The target is a type II toxin-antitoxin system RelE/ParE family toxin from Actinomycetes.

Target sequence: MALSFDPEAAERWKSLCASDKPYERAVRAAVGTVLRRLDQAPELHRVGAIQFGTTPTTWARTVDAGLGADWIVIWTTETEREIRILRIEPTPSL

Starting nanobody, numbered sequentially: QVQLAETGGGLVQPGGARTLSCAASESIDSMNLMGWYRQAPGKPRELVAEITPLGFTNYGDSLKGRFTISRDNAANTVNLQMNNLAPEDTALYYCNALADRRRRLYDYWGQGTQVTVSS

Here is the predicted structure of the unmutated complex.
């Protein structure tokens, strides 16, 4: 498995996976699809990703949970084949 | 309207195995999420397992790795393999599908199939 999770991301993901609410089920289906792609092909994680110039470099992908509200998955790499998930959250309103 | 039909329920001895199958009236690829829930008498309905078209899976906490969900696109079914069954697994098992249609979430349920694990 190419993925590890920071504590905040792990907590959010656990909560989404445990929910029976329709919207949160849609969120985990959309986020889960992103996480599966990252796990299956970690070397391709940058394809279609937003890149931030942080130290270390971070990447993100927004997801559509079916209601027009966007969520965002944010990660960095430990190595080219190991991805650390930093945050899973609703897209900030900025 | 999506119709979901469960099969495979019945009486099973402790330690036994059983496969539940959920047939859908539309392509299972058209659903954002499909899965199995169960409800025992006097308890709330709980998630057993779920799967997305690309193969992401999620399991309920109490299953201890005994259950496996899978997709069979040729048969247009979502299947639940249950192993090492115990009396605590006795419940009505429901198929569920969640679909986003024109930015609205539709939540479809089957009628359920009973699994009874004898003491």
């Amino acid at each position: 498995m190419a993925l590890s999770f920071d504590p905040e991301a792990a907590e959010r993901w656990k909560s989404l996976c445990a929910s029976d609410k329709p919207y949160e089920r849609a969120v985990r289906a959309a986020v889960g699809t992103v996480l599966r792609r990252l796990d299956q092909a970690p070397e391709l994680h940058r394809v279609g990703a937003i890149q931030f110039g942080t130290t270390p470099t971070t990447w993100a992908r927004t997801v559509d949970a079916g209601l027009g509200a966007d969520w965002i998955v944010i990660w960095t790499t430990e190595t080219e084949r190991e991805i650390r998930i930093l945050r899973i959250e609703p897209t900030p309103s900025l | 309207q999506v119709q979901l039909a469960e099969t495979g329920g019945g009486l099973v001895q402790p330690g036994g195995a059983r496969t539940l199958s959920c047939a859908a009236s539309e392509s299972i690829d058209s659903m954002n999420l499909m899965g199995w829930y169960r409800q025992a008498p006097g308890k709330p309905r709980e998630l057993v397992a779920e799967i997305t078209p690309l193969g992401f899976t999620n399991y309920g906490d109490s299953l201890k790795g005994r259950f496996t969900i899978s997709r069979d696109n040729a048969a247009n079914t979502v299947n639940l393999q249950m192993n090492n069954l115990a009396p605590e697994d006795t419940a009505l098992y429901y198929c569920n599908a969640l679909a986003d249609r024109r930015r609205r979430l539709y939540d479809y349920w089957g009628q359920g199939t009973q699994v009874t694990v004898s003491s």

All structures and effects described here come from calculation, not from experiment.

## Trial 1: N58Y

What does N58Y do in the binder's CDR2?

Prediction: The modelled interface deteriorates sharply. N58 lies against the target's C17 and hydrogen-bonds to its backbone. Tyrosine may be too bulky here, though the variant cannot be placed reliably.

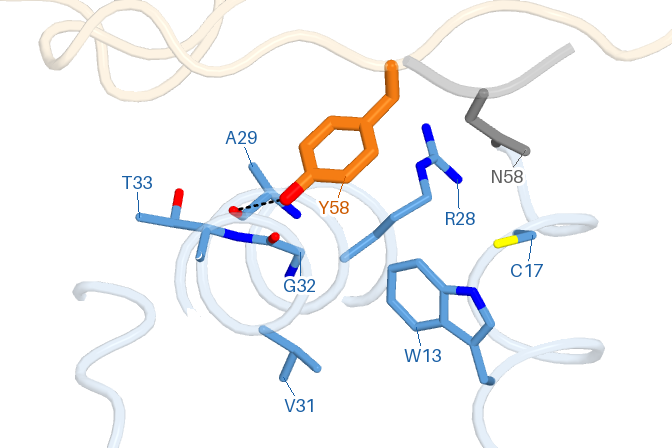
N58Y near target W13, C17 and R28, with the old side chain gray, the new one orange and target residues blue. These views use one predicted model apiece and draw its polar contacts as dashes; the description keeps to bonds found in a majority of the models.

## Trial 2: N58I

How does the smaller N58I compare?

Prediction: It underperforms the parent in silico, again with an uncertain pose. Neither isoleucine nor tyrosine has asparagine's amide, suggesting that the hydrogen bond to target C17 matters.

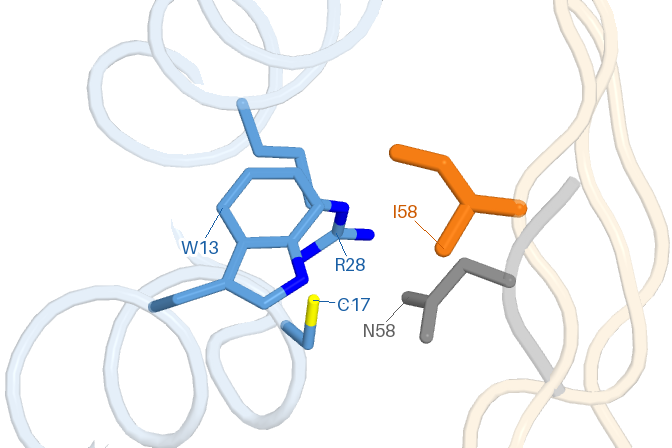
N58I with target W13, C17 and R28.

## Trial 3: L105V

What about L105V in CDR3?

Prediction: The calculation strongly disfavors it. Leucine nestles among target P22, Y23, A26 and L67. Valine probably falls short of this hydrophobic patch, but no dependable pose is available to confirm that.

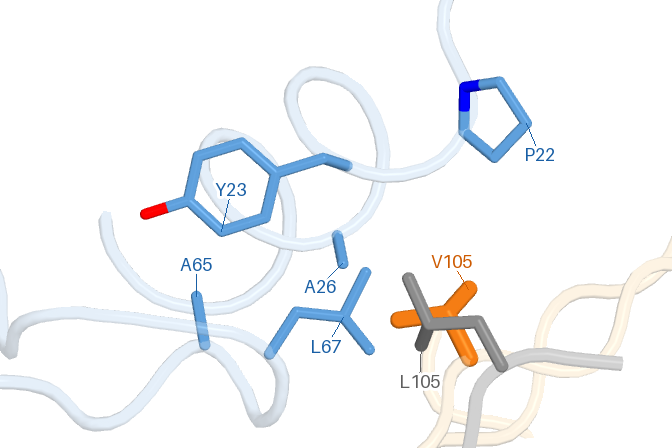
L105V beside target P22, Y23, A26 and L67.

## Trial 4: N32R/L33M/R103K

What happens when N32R/L33M/R103K changes CDR1 and CDR3 together?

Prediction: The modelled interface improves, and this becomes the parent. Where N32 only grazed target A29, arginine reaches A26 and A65 and hydrogen-bonds to the D64 backbone. M33 keeps leucine's contact with target A29 but loses R25, while K103 gives up the salt bridge to target D64. R32's reach could explain the gain, but no swap is isolated.

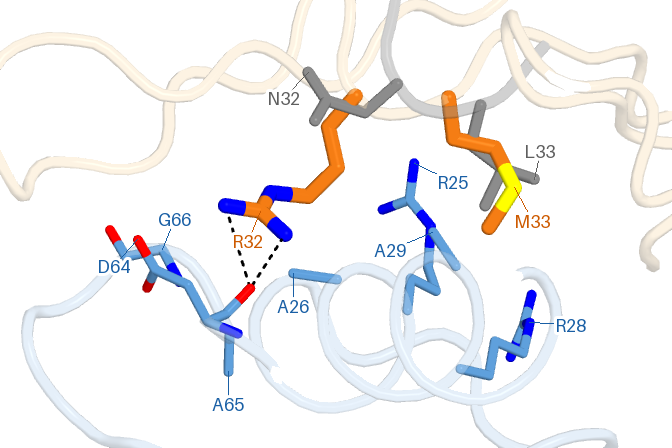
N32R and L33M with target R25, A26, A29, D64 and A65.

## Trial 5: K103G

What if K103G removes a CDR3 side chain?

Prediction: The calculation is essentially indifferent, and the parent keeps K103. Lysine and glycine both merely brush target L67, so the lysine side chain appears to contribute little.

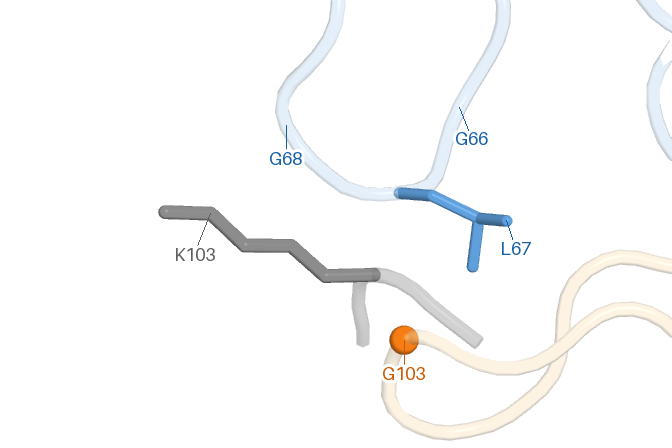
K103G near target G66, L67 and G68.

## Trial 6: L54D

How does L54D, adding a charge to CDR2, fare?

Prediction: It is expected to enhance affinity and is carried forward. Aspartate retains leucine's contact with target T33 and the backbone hydrogen bond to R36. It adds salt bridges to target R36 and R37, whose positive charges likely explain the preference.

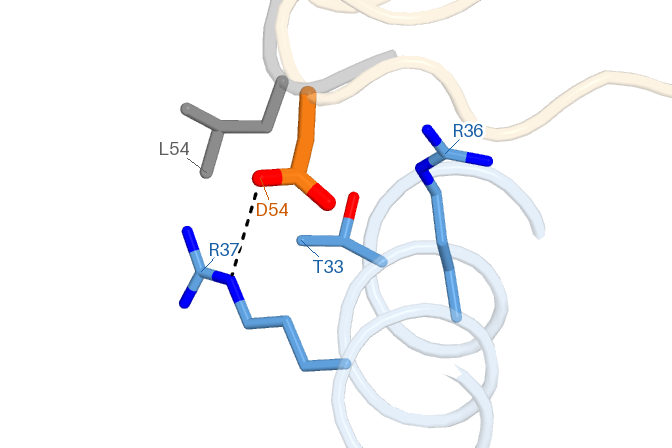
L54D with target T33, R36 and R37.

## Trial 7: R32G/G55S/L105I

What comes of R32G/G55S/L105I, one swap in each CDR?

Prediction: The trio underperforms badly in silico. G32 loses arginine's hold on target A26 and the D64 backbone. S55 lacks glycine's backbone hydrogen bond to target R36, and I105 keeps target Y23 and A26 but misses L67. Any of these losses could contribute.

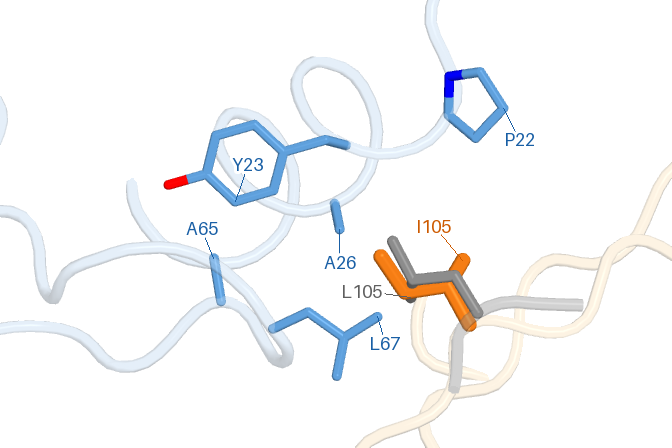
L105I beside target P22, Y23, A26 and L67.

## Trial 8: K103V

How does K103V in CDR3 turn out?

Prediction: A large drop in affinity is expected. The binder shifts, and valine skims target I50 instead of L67. Binder R32 also leaves target A26, and binder L105 leaves L67. Since glycine is tolerated here, losing lysine is an unlikely cause; branched valine may distort the loop.

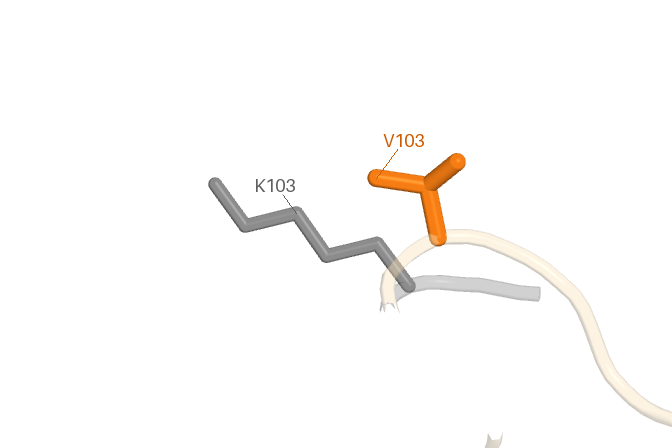
K103V, with the old binder laid onto the new pose and no target residue close enough to draw.

## Trial 9: F56W

What does the larger ring of F56W do in CDR2?

Prediction: The calculation favors it, and it joins the parent. Phenylalanine touches target W13 and G32, while tryptophan also covers R28, A29 and R36. The small target residues A29 and G32 plausibly leave room for a broad ring. Elsewhere, binder M33 gains contact with target R25, and binder N58 loses its packing against C17.

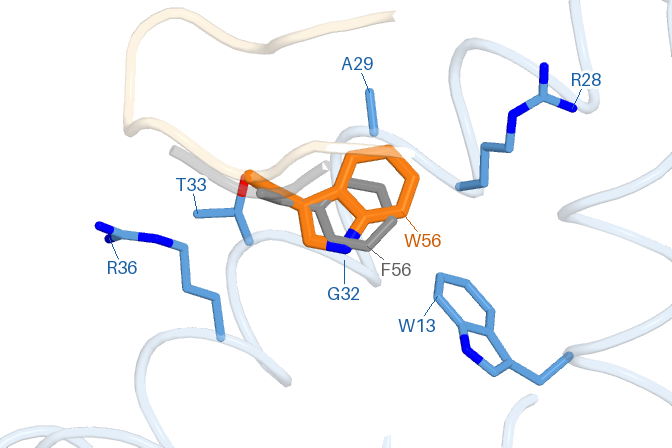
F56W among target W13, R28, A29, G32 and R36.

## Trial 10: M33W

And tryptophan in CDR1, with M33W?

Prediction: The modelled interface deteriorates severely, and no trustworthy pose emerges. Methionine fits against target R25 and A29, where a large, rigid ring may simply lack room.

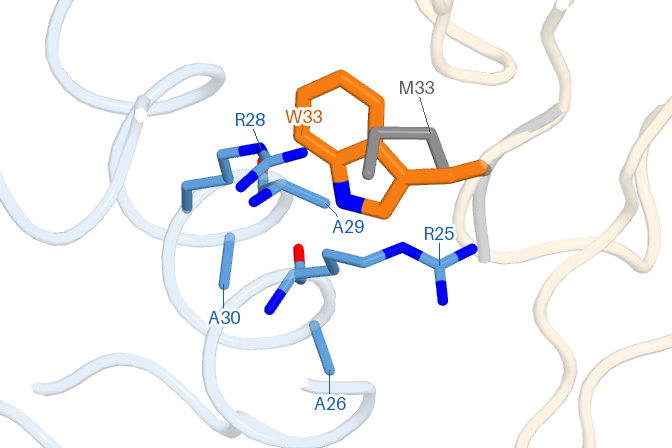
M33W laid onto the earlier design's pose, near target R25, A26 and A29.

## Trial 11: D107Y

What is the effect of D107Y in CDR3?

Prediction: This swap is heavily disfavored by the calculation. Aspartate forms a salt bridge with target R25, which neutral tyrosine cannot do. The added bulk may also hurt, although the variant's placement is unresolved.

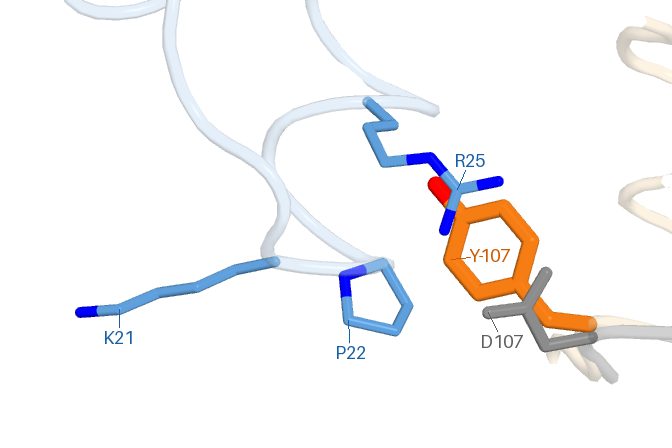
D107Y laid onto the earlier design's pose, near target K21, P22 and R25.

## Trial 12: D54T

How does D54T, small and polar, perform in CDR2?

Prediction: It falls far below the parent in silico. Threonine only brushes target T33, losing the salt bridges to R36 and R37 and the backbone hydrogen bond to R36. Binder R32 and N58 lose contacts too. With leucine also trailing aspartate, negative charge appears to be the advantage.

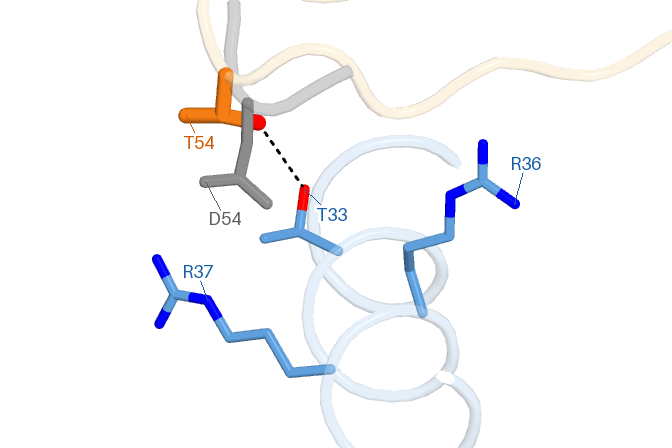
D54T with target T33, R36 and R37.

## Trial 13: R32P

What does R32P do in CDR1?

Prediction: It is expected to reduce affinity substantially. Arginine contacts target A26 and A65 and bonds to the D64 backbone, whereas proline just grazes A29. Proline is short, donates no hydrogen bond and may also constrain the loop.

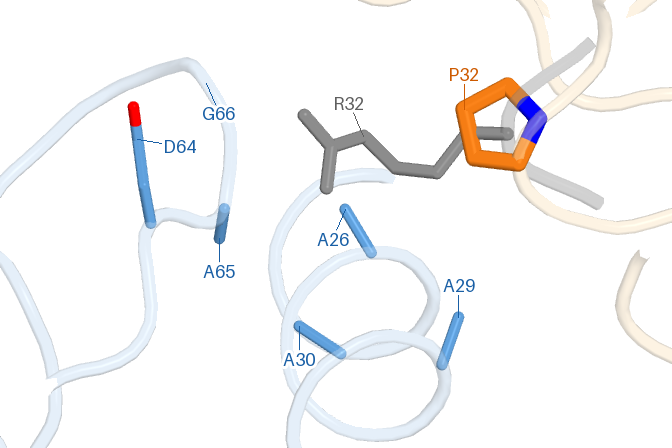
R32P near target A26, A29, D64 and A65.

## Trial 14: R32W

How about a large aromatic instead, R32W?

Prediction: The variant underperforms by a wide margin in silico. Tryptophan rests against target A26, D64, A65 and G66, but lacks arginine's hydrogen bond to the backbone. Filling the space seems insufficient without a well-placed donor.

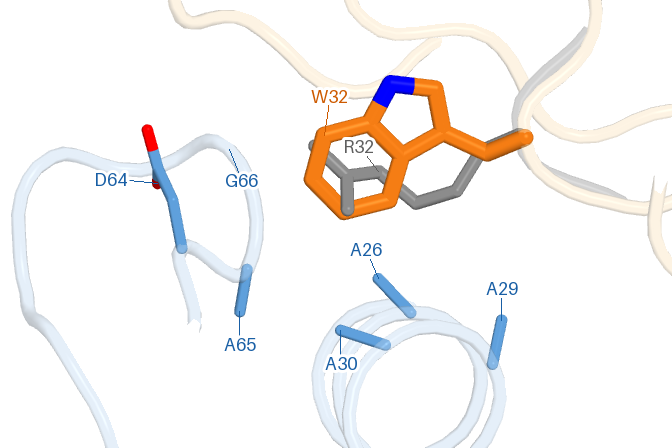
R32W near target A26, D64, A65 and G66.

## Trial 15: D100V

What follows from D100V in CDR3?

Prediction: The modelled interface improves, making this the parent. Aspartate hardly reaches target G66, while valine sits against both G66 and L67, a nonpolar surface that likely suits it better. Binder R32 rearranges, trading its packing against target A26 and A65 for A29, and moving its hydrogen bond from the D64 backbone to that of A65.

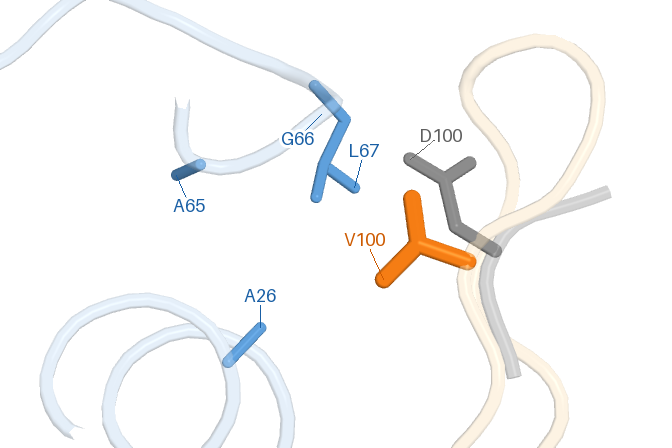
D100V with target A26, A65, G66 and L67.

## Trial 16: D107N

What does the same-sized swap D107N do in CDR3?

Prediction: It is expected to reduce affinity. The salt bridge to target R25 becomes a neutral hydrogen bond, and new packing between binder Y37 and R25 does not compensate. Taken with the tyrosine result, this suggests that the charge itself matters.

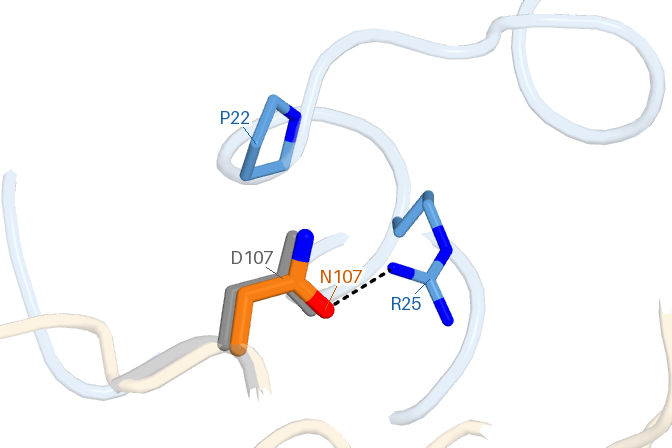
D107N with target P22 and R25.

## The resulting design

The best design carries N32R/L33M/L54D/F56W/D100V/R103K. It far outperforms the starting nanobody in silico, and its interface is predicted with confidence.

Final sequence: QVQLAETGGGLVQPGGARTLSCAASESIDSMRMMGWYRQAPGKPRELVAEITPDGWTNYGDSLKGRFTISRDNAANTVNLQMNNLAPEDTALYYCNALAVRRKRLYDYWGQGTQVTVSS

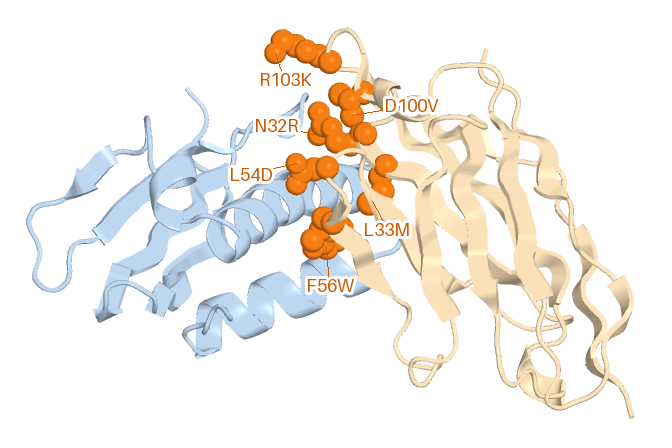
The final complex, with the target pale blue, the binder pale orange and side chains that differ from the start as orange spheres.

## What this target wants

The predictions favor acidic side chains facing the target's helical arginines: binder D54 for R36 and R37, and D107 for R25. Binder E50 also pairs with target R28, and Y37 and N96 hydrogen-bond to R25, though these positions were never varied.

They also favor hydrophobic groups sized to each site. That means binder W56 over the target surface around W13, A29 and G32, V100 against G66 and L67, and L105 among P22, Y23 and L67. At binder position 33, a flexible side chain such as methionine fits.

Where the target offers its backbone, the calculations prefer hydrogen-bonding partners: binder N58 for C17, and the long R32 for A26 and A65.

On the binder, they argue against neutralizing 54 or 107, shortening 105, and placing tyrosine or isoleucine at 58, tryptophan at 32 or 33, or proline at 32. Position 103 accepts lysine or glycine in the models, but valine is best avoided.